Q: How does a binder grip a surface where acidic side chains mix with arginines, glycines and prolines?

The target is a VOC domain-containing protein: MDKRLLDEDEVMQICFVTDDVVKSAQWFSDLTGKPMPQEGRAAEPEEAKAIYNGQSAEVGCRIMMFKFGNIDVEFLQPGPEKSAWRDLLEEKGPGCHHIAFRTRNLTKRDAYLESKGHKLLQRGEFDGSHGRYAYYDTVKDLGVMIELLEFDKDKEAQP

The starting minibinder is: SEEELRRRAKVAAERKLEAFRRLAEEVGHPDSERRSAKIEELARDGSRKSLARAFFRISFYSEEYAREASDEELRRNLQVLAAASLAWFRRLV

The two are predicted to dock like this:
């Protein structure tokens, strides 16, 4: 029985959900001195194959990501459909949405989080299905959601 | 009024779709016809929710095309369309 979520000590990303991704990113760029990034590639709804609350969903988002070397800071503007992103933006307004962790075995970690009472809220695919994400409803305990990220390239790499 | 906003948004969505089609033809992306057809379906439905979805998609695809465009005038036109569509989206959500 697993007694922990992580095999590795790696936080990949902190994400802020926003109602205006360009404005939020510009503000952050002006404040920090980091150059304004190009808008990131998010999967369109037809490619994401998202599942939200156990049902197929045509969700989308627009993202802008600042790279700090050790961690990415993401700003995310959700589309209009119900989603892990839209729900929290509507409930709490702009703010931190999630902390993301990298995993080599999403299925195993999903089972672990479920065993601790943390419901899978949304999952989807990116990068032509060579990567996938999962959001867990940890807001009651943590104040934000937890995201797990799995990349096919990690499964082929050696430590 | 809510009905007046929706009516004006429908007209705007139809105009933005026409601009999207013209610019998408210049881009030549293989998925542009499918994407335009979906946007047209949403605009034709005309509900506030469907119009928000239409504007979001126009903005999303226009930004994608702008990132890939080599011609500066085309890129700028796509960026203008994306920004205008996003502004409408924000008014509707």
């Amino acid at each position: 029985m697993d007694k922990r979520l992580l095999d590795e000590d790696e936080v990949m990303q902190i994400c802020f959900v926003t109602d205006d991704v360009v404005k939020s990113a510009q503000w952050f760029s002006d404040l920090t001195g980091k150059p304004m990034p190009q808008e990131g590639r998010a999967a369109e709804p037809e490619e994401a194959k998202a599942i939200y609350n156990g049902q197929s969903a045509e969700v989308g988002c627009r993202i802008m990501m600042f790279k700090f070397g050790n961690i990415d800071v993401e700003f995310l503007q959700p589309g209009p459909e119900k989603s892990a992103w839209r729900d929290l933006l509507e409930e709490k307004g702009p703010g931190c949405h999630h902390i993301a962790f990298r995993t080599r075995n999403l299925t195993k970690r999903d089972a672990y989080l479920e065993s601790k009472g943390h419901k899978l809220l949304q999952r989807g695919e990116f990068d032509g299905s060579h990567g996938r994400y999962a959001y867990y409803d940890t807001v009651k305990d943590l104040g934000v959601m937890i995201e797990l990220l799995e990349f096919d390239k990690d499964k082929e790499a050696q430590p | 009024s809510e009905e007046e906003l929706r009516r004006r948004a429908k007209v705007a969505a139809e105009r933005k779709l026409e601009a999207f089609r013209r610019l998408a033809e210049e881009v030549g992306h293989p998925d542009s016809e499918r994407r335009s057809a979906k946007i047209e379906e949403l605009a034709r439905d005309g509900s506030r929710k469907s119009l928000a979805r239409a504007f979001f998609r126009i903005s999303f695809y226009s930004e994608e095309y702008a990132r890939e465009a080599s011609d500066e005038e085309l890129r700028r036109n796509l960026q203008v369309l994306a920004a205008a569509s996003l502004a409408w989206f924000r008014r509707l959500v």

A: It has to accommodate both kinds of charge and the uncharged surface between them. Every structure here is computed, and every effect on binding reflects a calculated score, not a measurement. Each trial is compared with the parent sequence, the best design so far.

Q: What does K38A/F56T/F60K do?

A: It ranks far worse, with no reliable binding pose. In the parent sequence, Lys38 pairs with target Glu58, Phe56 lies across target Gly60–Arg62 and Pro78–Pro80, and Phe60 touches target Ala42 and Glu44. Any of the substitutions could be responsible.

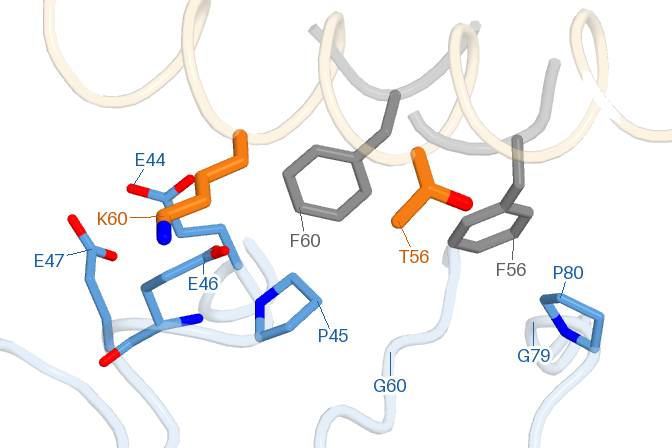
F56T and F60K laid onto the parent pose, old side chains gray and new orange, with target Glu44–Glu47, Gly60, Gly79 and Pro80 in blue. Each close-up shows one of several predicted models, with close polar atoms joined by dashes; a bond that most other predictions lack is treated as absent in the text.

Q: And K49L/E63M/R67Q?

A: It is predicted to bind far better and becomes the parent sequence. Leu49 gains contact with target Pro80. Met63 gives up a salt bridge to target Arg62 but removes a negative charge beside target Glu39. Gln67 removes a positive charge near target Arg41 and hydrogen-bonds to the target's Glu39 backbone. Reduced repulsion and new contacts may both contribute.

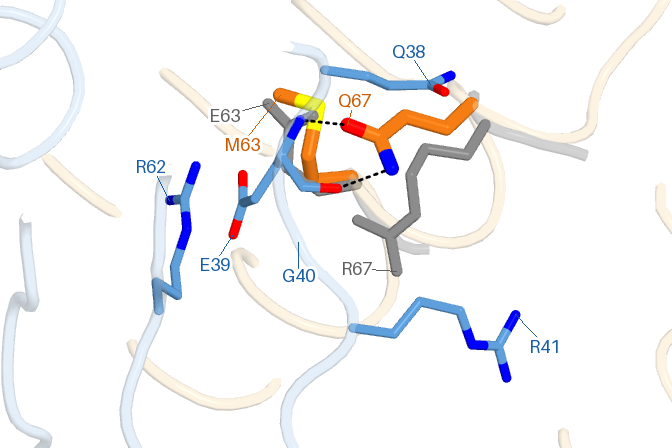
R67Q and E63M beside target Gln38, Glu39, Arg41 and Arg62.

Q: What about E3A/L42A?

A: It ranks worse. Neither position keeps contact with the target, so the cause is unclear, although binder Arg53 loses target Glu58 and binder Phe56 loses target Pro78.

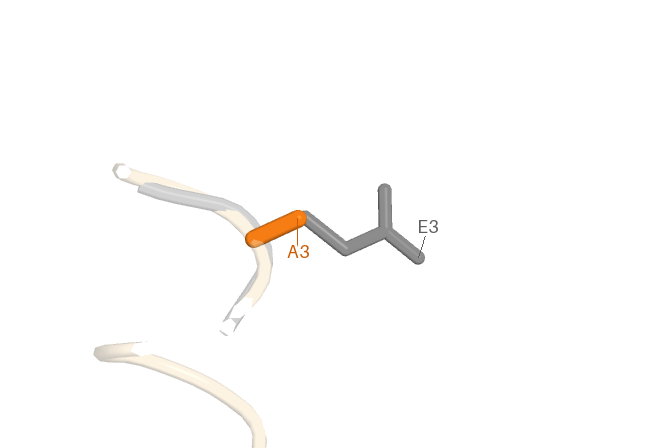
E3A, with no target residue nearby.

Q: How does K38R/F60T/A84E fare?

A: It is superior by the score and is carried forward. Arg38 retains the salt bridge to target Glu58, the smaller Thr60 rests against target Arg62 instead of Ala42 and Glu44, and Glu84 makes no lasting contact. Their contributions cannot be separated.

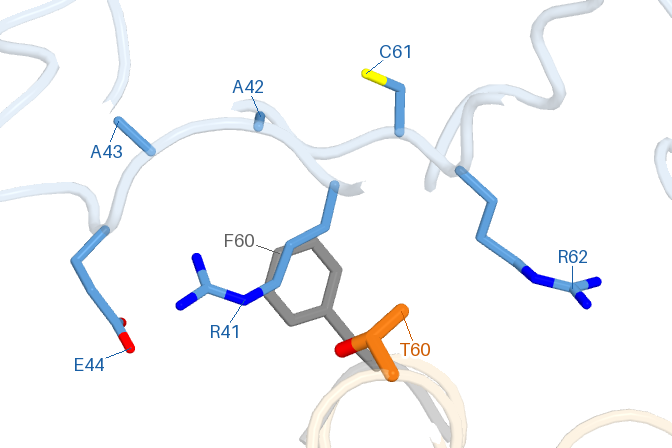
F60T near target Arg41–Glu44 and Arg62.

Q: What happens with R35P/F56Y?

A: It is predicted to bind far worse. Tyr56 keeps the ring's contacts and adds hydrogen bonds to the target backbone, but Pro35 loses the salt bridge to target Glu44, as does binder Arg34. Proline may disrupt helix 2, so tyrosine's own effect remains unknown.

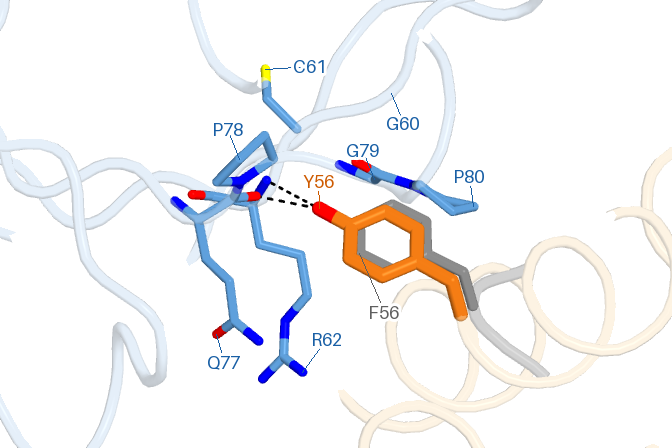
F56Y against target Gly60–Arg62 and Gln77–Pro80.

Q: And R57E/E64V/R90S?

A: It ranks far worse and cannot be placed with confidence. The original residues form salt bridges with target Glu58, Arg41 and Asp20, respectively. The substitutions remove these charge matches, and Glu57 would probably repel target Glu58.

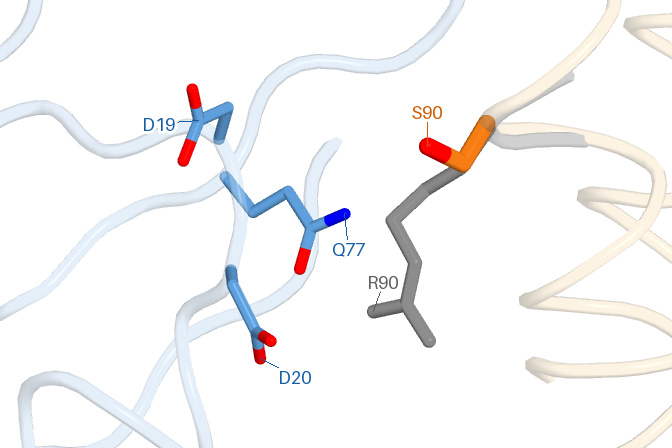
R90S laid onto the parent pose near target Asp19, Asp20 and Gln77.

Q: What does R53K/M63E/A69T give?

A: A design far inferior by the score. Lys53 still touches target Pro80 and Glu81 but lacks arginine's salt bridges to Glu58 and Glu81, suggesting that charge alone is insufficient. Glu63 again puts an acid beside target Glu39, while Thr69 stays off the interface.

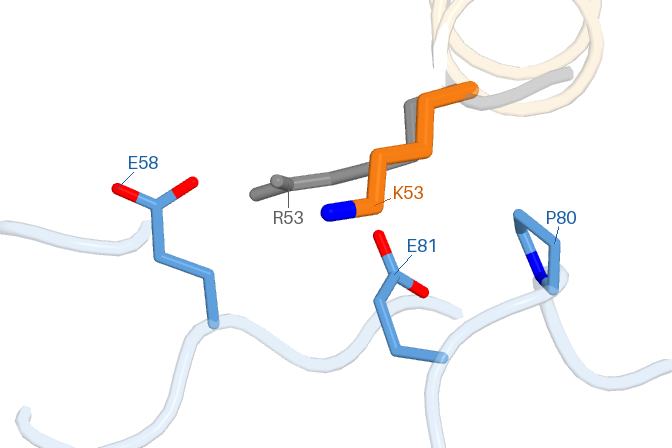
R53K beside target Glu58, Pro80 and Glu81.

Q: How about L49V/F56T?

A: It ranks far worse, and its pose is uncertain. Leu49 and Phe56 both cover target Pro80, and shorter, beta-branched replacements probably cover less while suiting a helix less well.

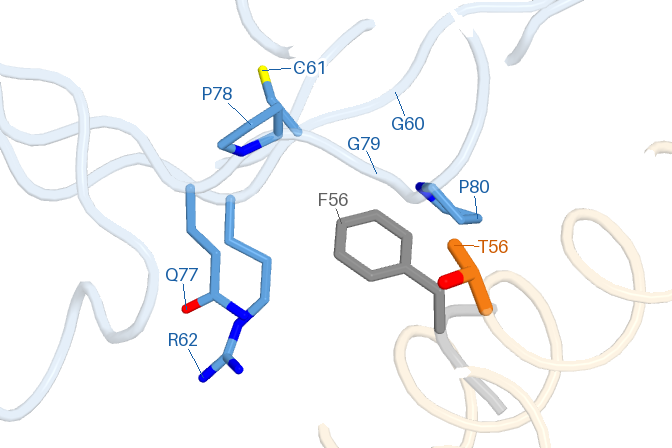
F56T near target Gly60–Arg62 and Gln77–Pro80.

Q: And E18A/E68Q/S70R?

A: It ranks about the same, and the parent sequence stays. None of these positions steadily touches the target before or after.

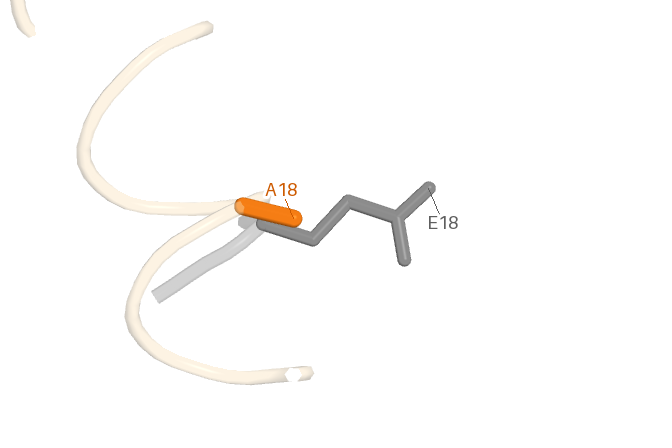
E18A, with no target residue nearby.

Q: What comes of V80R/L86N?

A: It is predicted to bind better and becomes the parent sequence. Where Leu86 simply leans on target Arg62, Asn86 hydrogen-bonds to Arg62 and Gln77, so an amide seems to suit this polar spot. Binder Ser59 also gains a hydrogen bond to target Arg62, and binder Val93 reaches target Arg86. Binder Arg80 makes no stable contact, though an indirect contribution is possible.

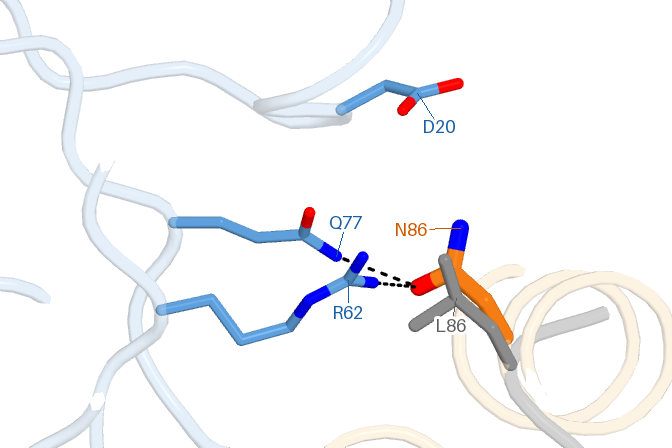
L86N beside target Asp20, Arg62 and Gln77.

Q: What about R35K/F56N/F89N?

A: It ranks far worse, and the binder shifts. Asn56 retains only target Pro80 from the ring's broad footprint, Asn89 merely grazes the target, and Lys35 loses the salt bridge to target Glu44. Small polar groups probably cannot replace rings lying over glycine and proline.

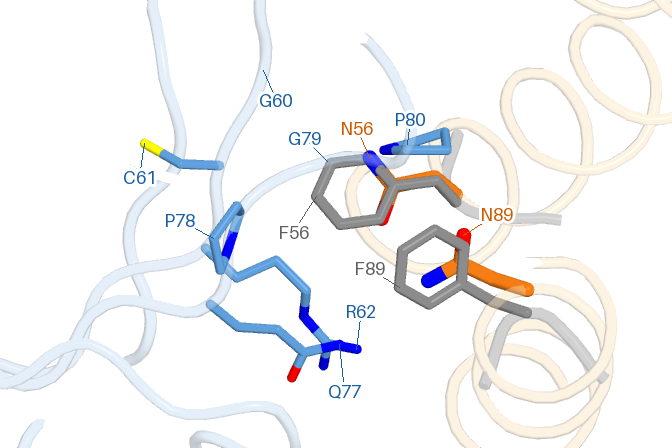
F56N and F89N near target Gly60–Arg62 and Gln77–Pro80.

Q: And R35K/Y61N/F89L?

A: This trial is inferior by the score. Lys35 keeps the salt bridge to target Glu44 here, but Asn61 loses tyrosine's hydrogen bond and packing with that residue. Leu89 touches target Pro80 without covering Gly79. Either loss could matter.

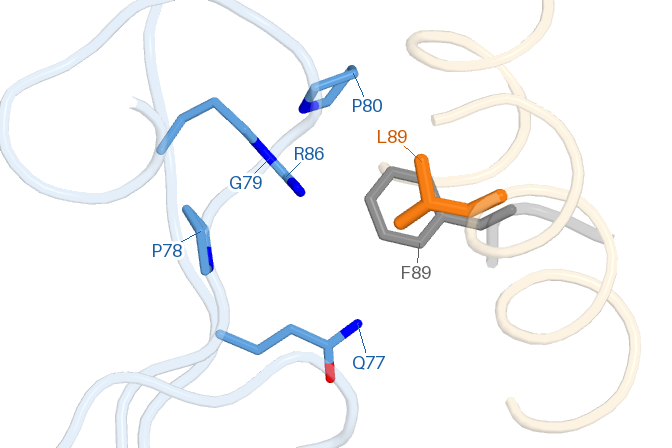
F89L near target Gln77–Pro80 and Arg86.

Q: How does R34H/Q67L/N86L do?

A: It is predicted to bind far worse, with no dependable pose. Arg34 only brushes the target in the parent sequence, whereas Gln67 and Asn86 make hydrogen bonds that leucine side chains cannot, a plausible reason for the drop.

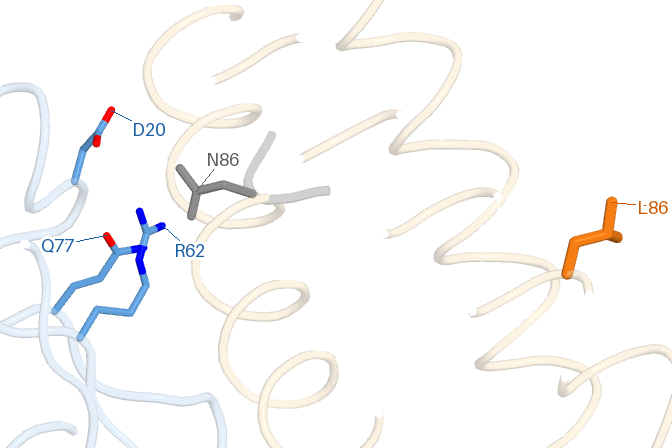
N86L laid onto the parent pose near target Asp20, Arg62 and Gln77.

Q: What does E26R/M63E/Q67R do?

A: It ranks worse. Glu63 regains its salt bridge to target Arg62 but sits beside the acidic Glu39, and Arg67 loses the hydrogen bond to the target's Glu39 backbone. Arg26 is off the interface. The restored bridge apparently does not cover the costs.

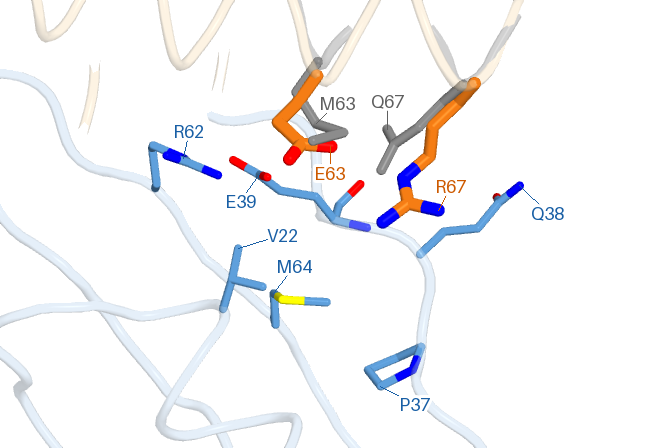
Q67R and M63E beside target Gln38, Glu39 and Arg62.

Q: And Y61N/Q67L?

A: It is far inferior by the score. Asn61 hydrogen-bonds to target Arg41 instead of Glu44, and Leu67 touches target Gln38 but loses Glu39. The binder moves, and its Arg38 and Arg53 separate from target Glu58, suggesting that the original hydrogen bonds help position it.

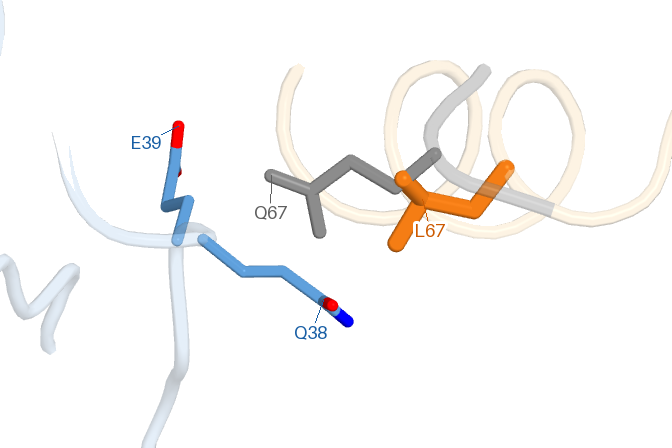
Q67L beside target Gln38 and Glu39.

Q: Which design ranks best overall?

A: The one combining K49L/E63M/R67Q, K38R/F60T/A84E and V80R/L86N. It is predicted to bind far better than the start, with a confidently modelled interface.

Its sequence is: SEEELRRRAKVAAERKLEAFRRLAEEVGHPDSERRSARIEELARDGSRLSLARAFFRISTYSMEYAQEASDEELRRNLQRLAAESNAWFRRLV

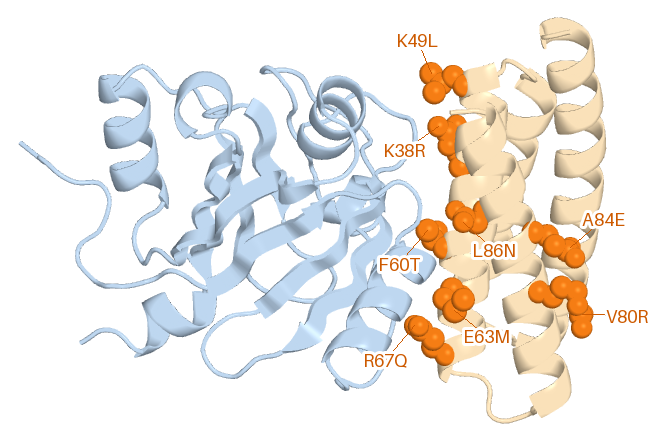
The final complex, target pale blue and binder pale orange, with side chains that differ from the start as orange spheres.

Q: What does this target want from a binder?

A: Substitutions come in groups here, so individual roles are inferred. The predictions favor aromatic Phe56 and Phe89, with nonpolar Leu49, over the target's glycine and proline patch. Around them, they favor matched charges: binder Arg38, Arg53 and Arg57 at target Glu58, binder Arg35 at target Glu44, binder Arg90 at target Asp20, and binder Glu64 at target Arg41.

They also favor neutral hydrogen-bonding side chains: Tyr61 for target Glu44, Gln67 for the target's Glu39 backbone, and Asn86 for target Arg62 and Gln77. They disfavor shrinking the aromatic residues, placing an acid at binder position 57 or 63, putting proline in helix 2, and trading the hydrogen-bonding amides for leucine.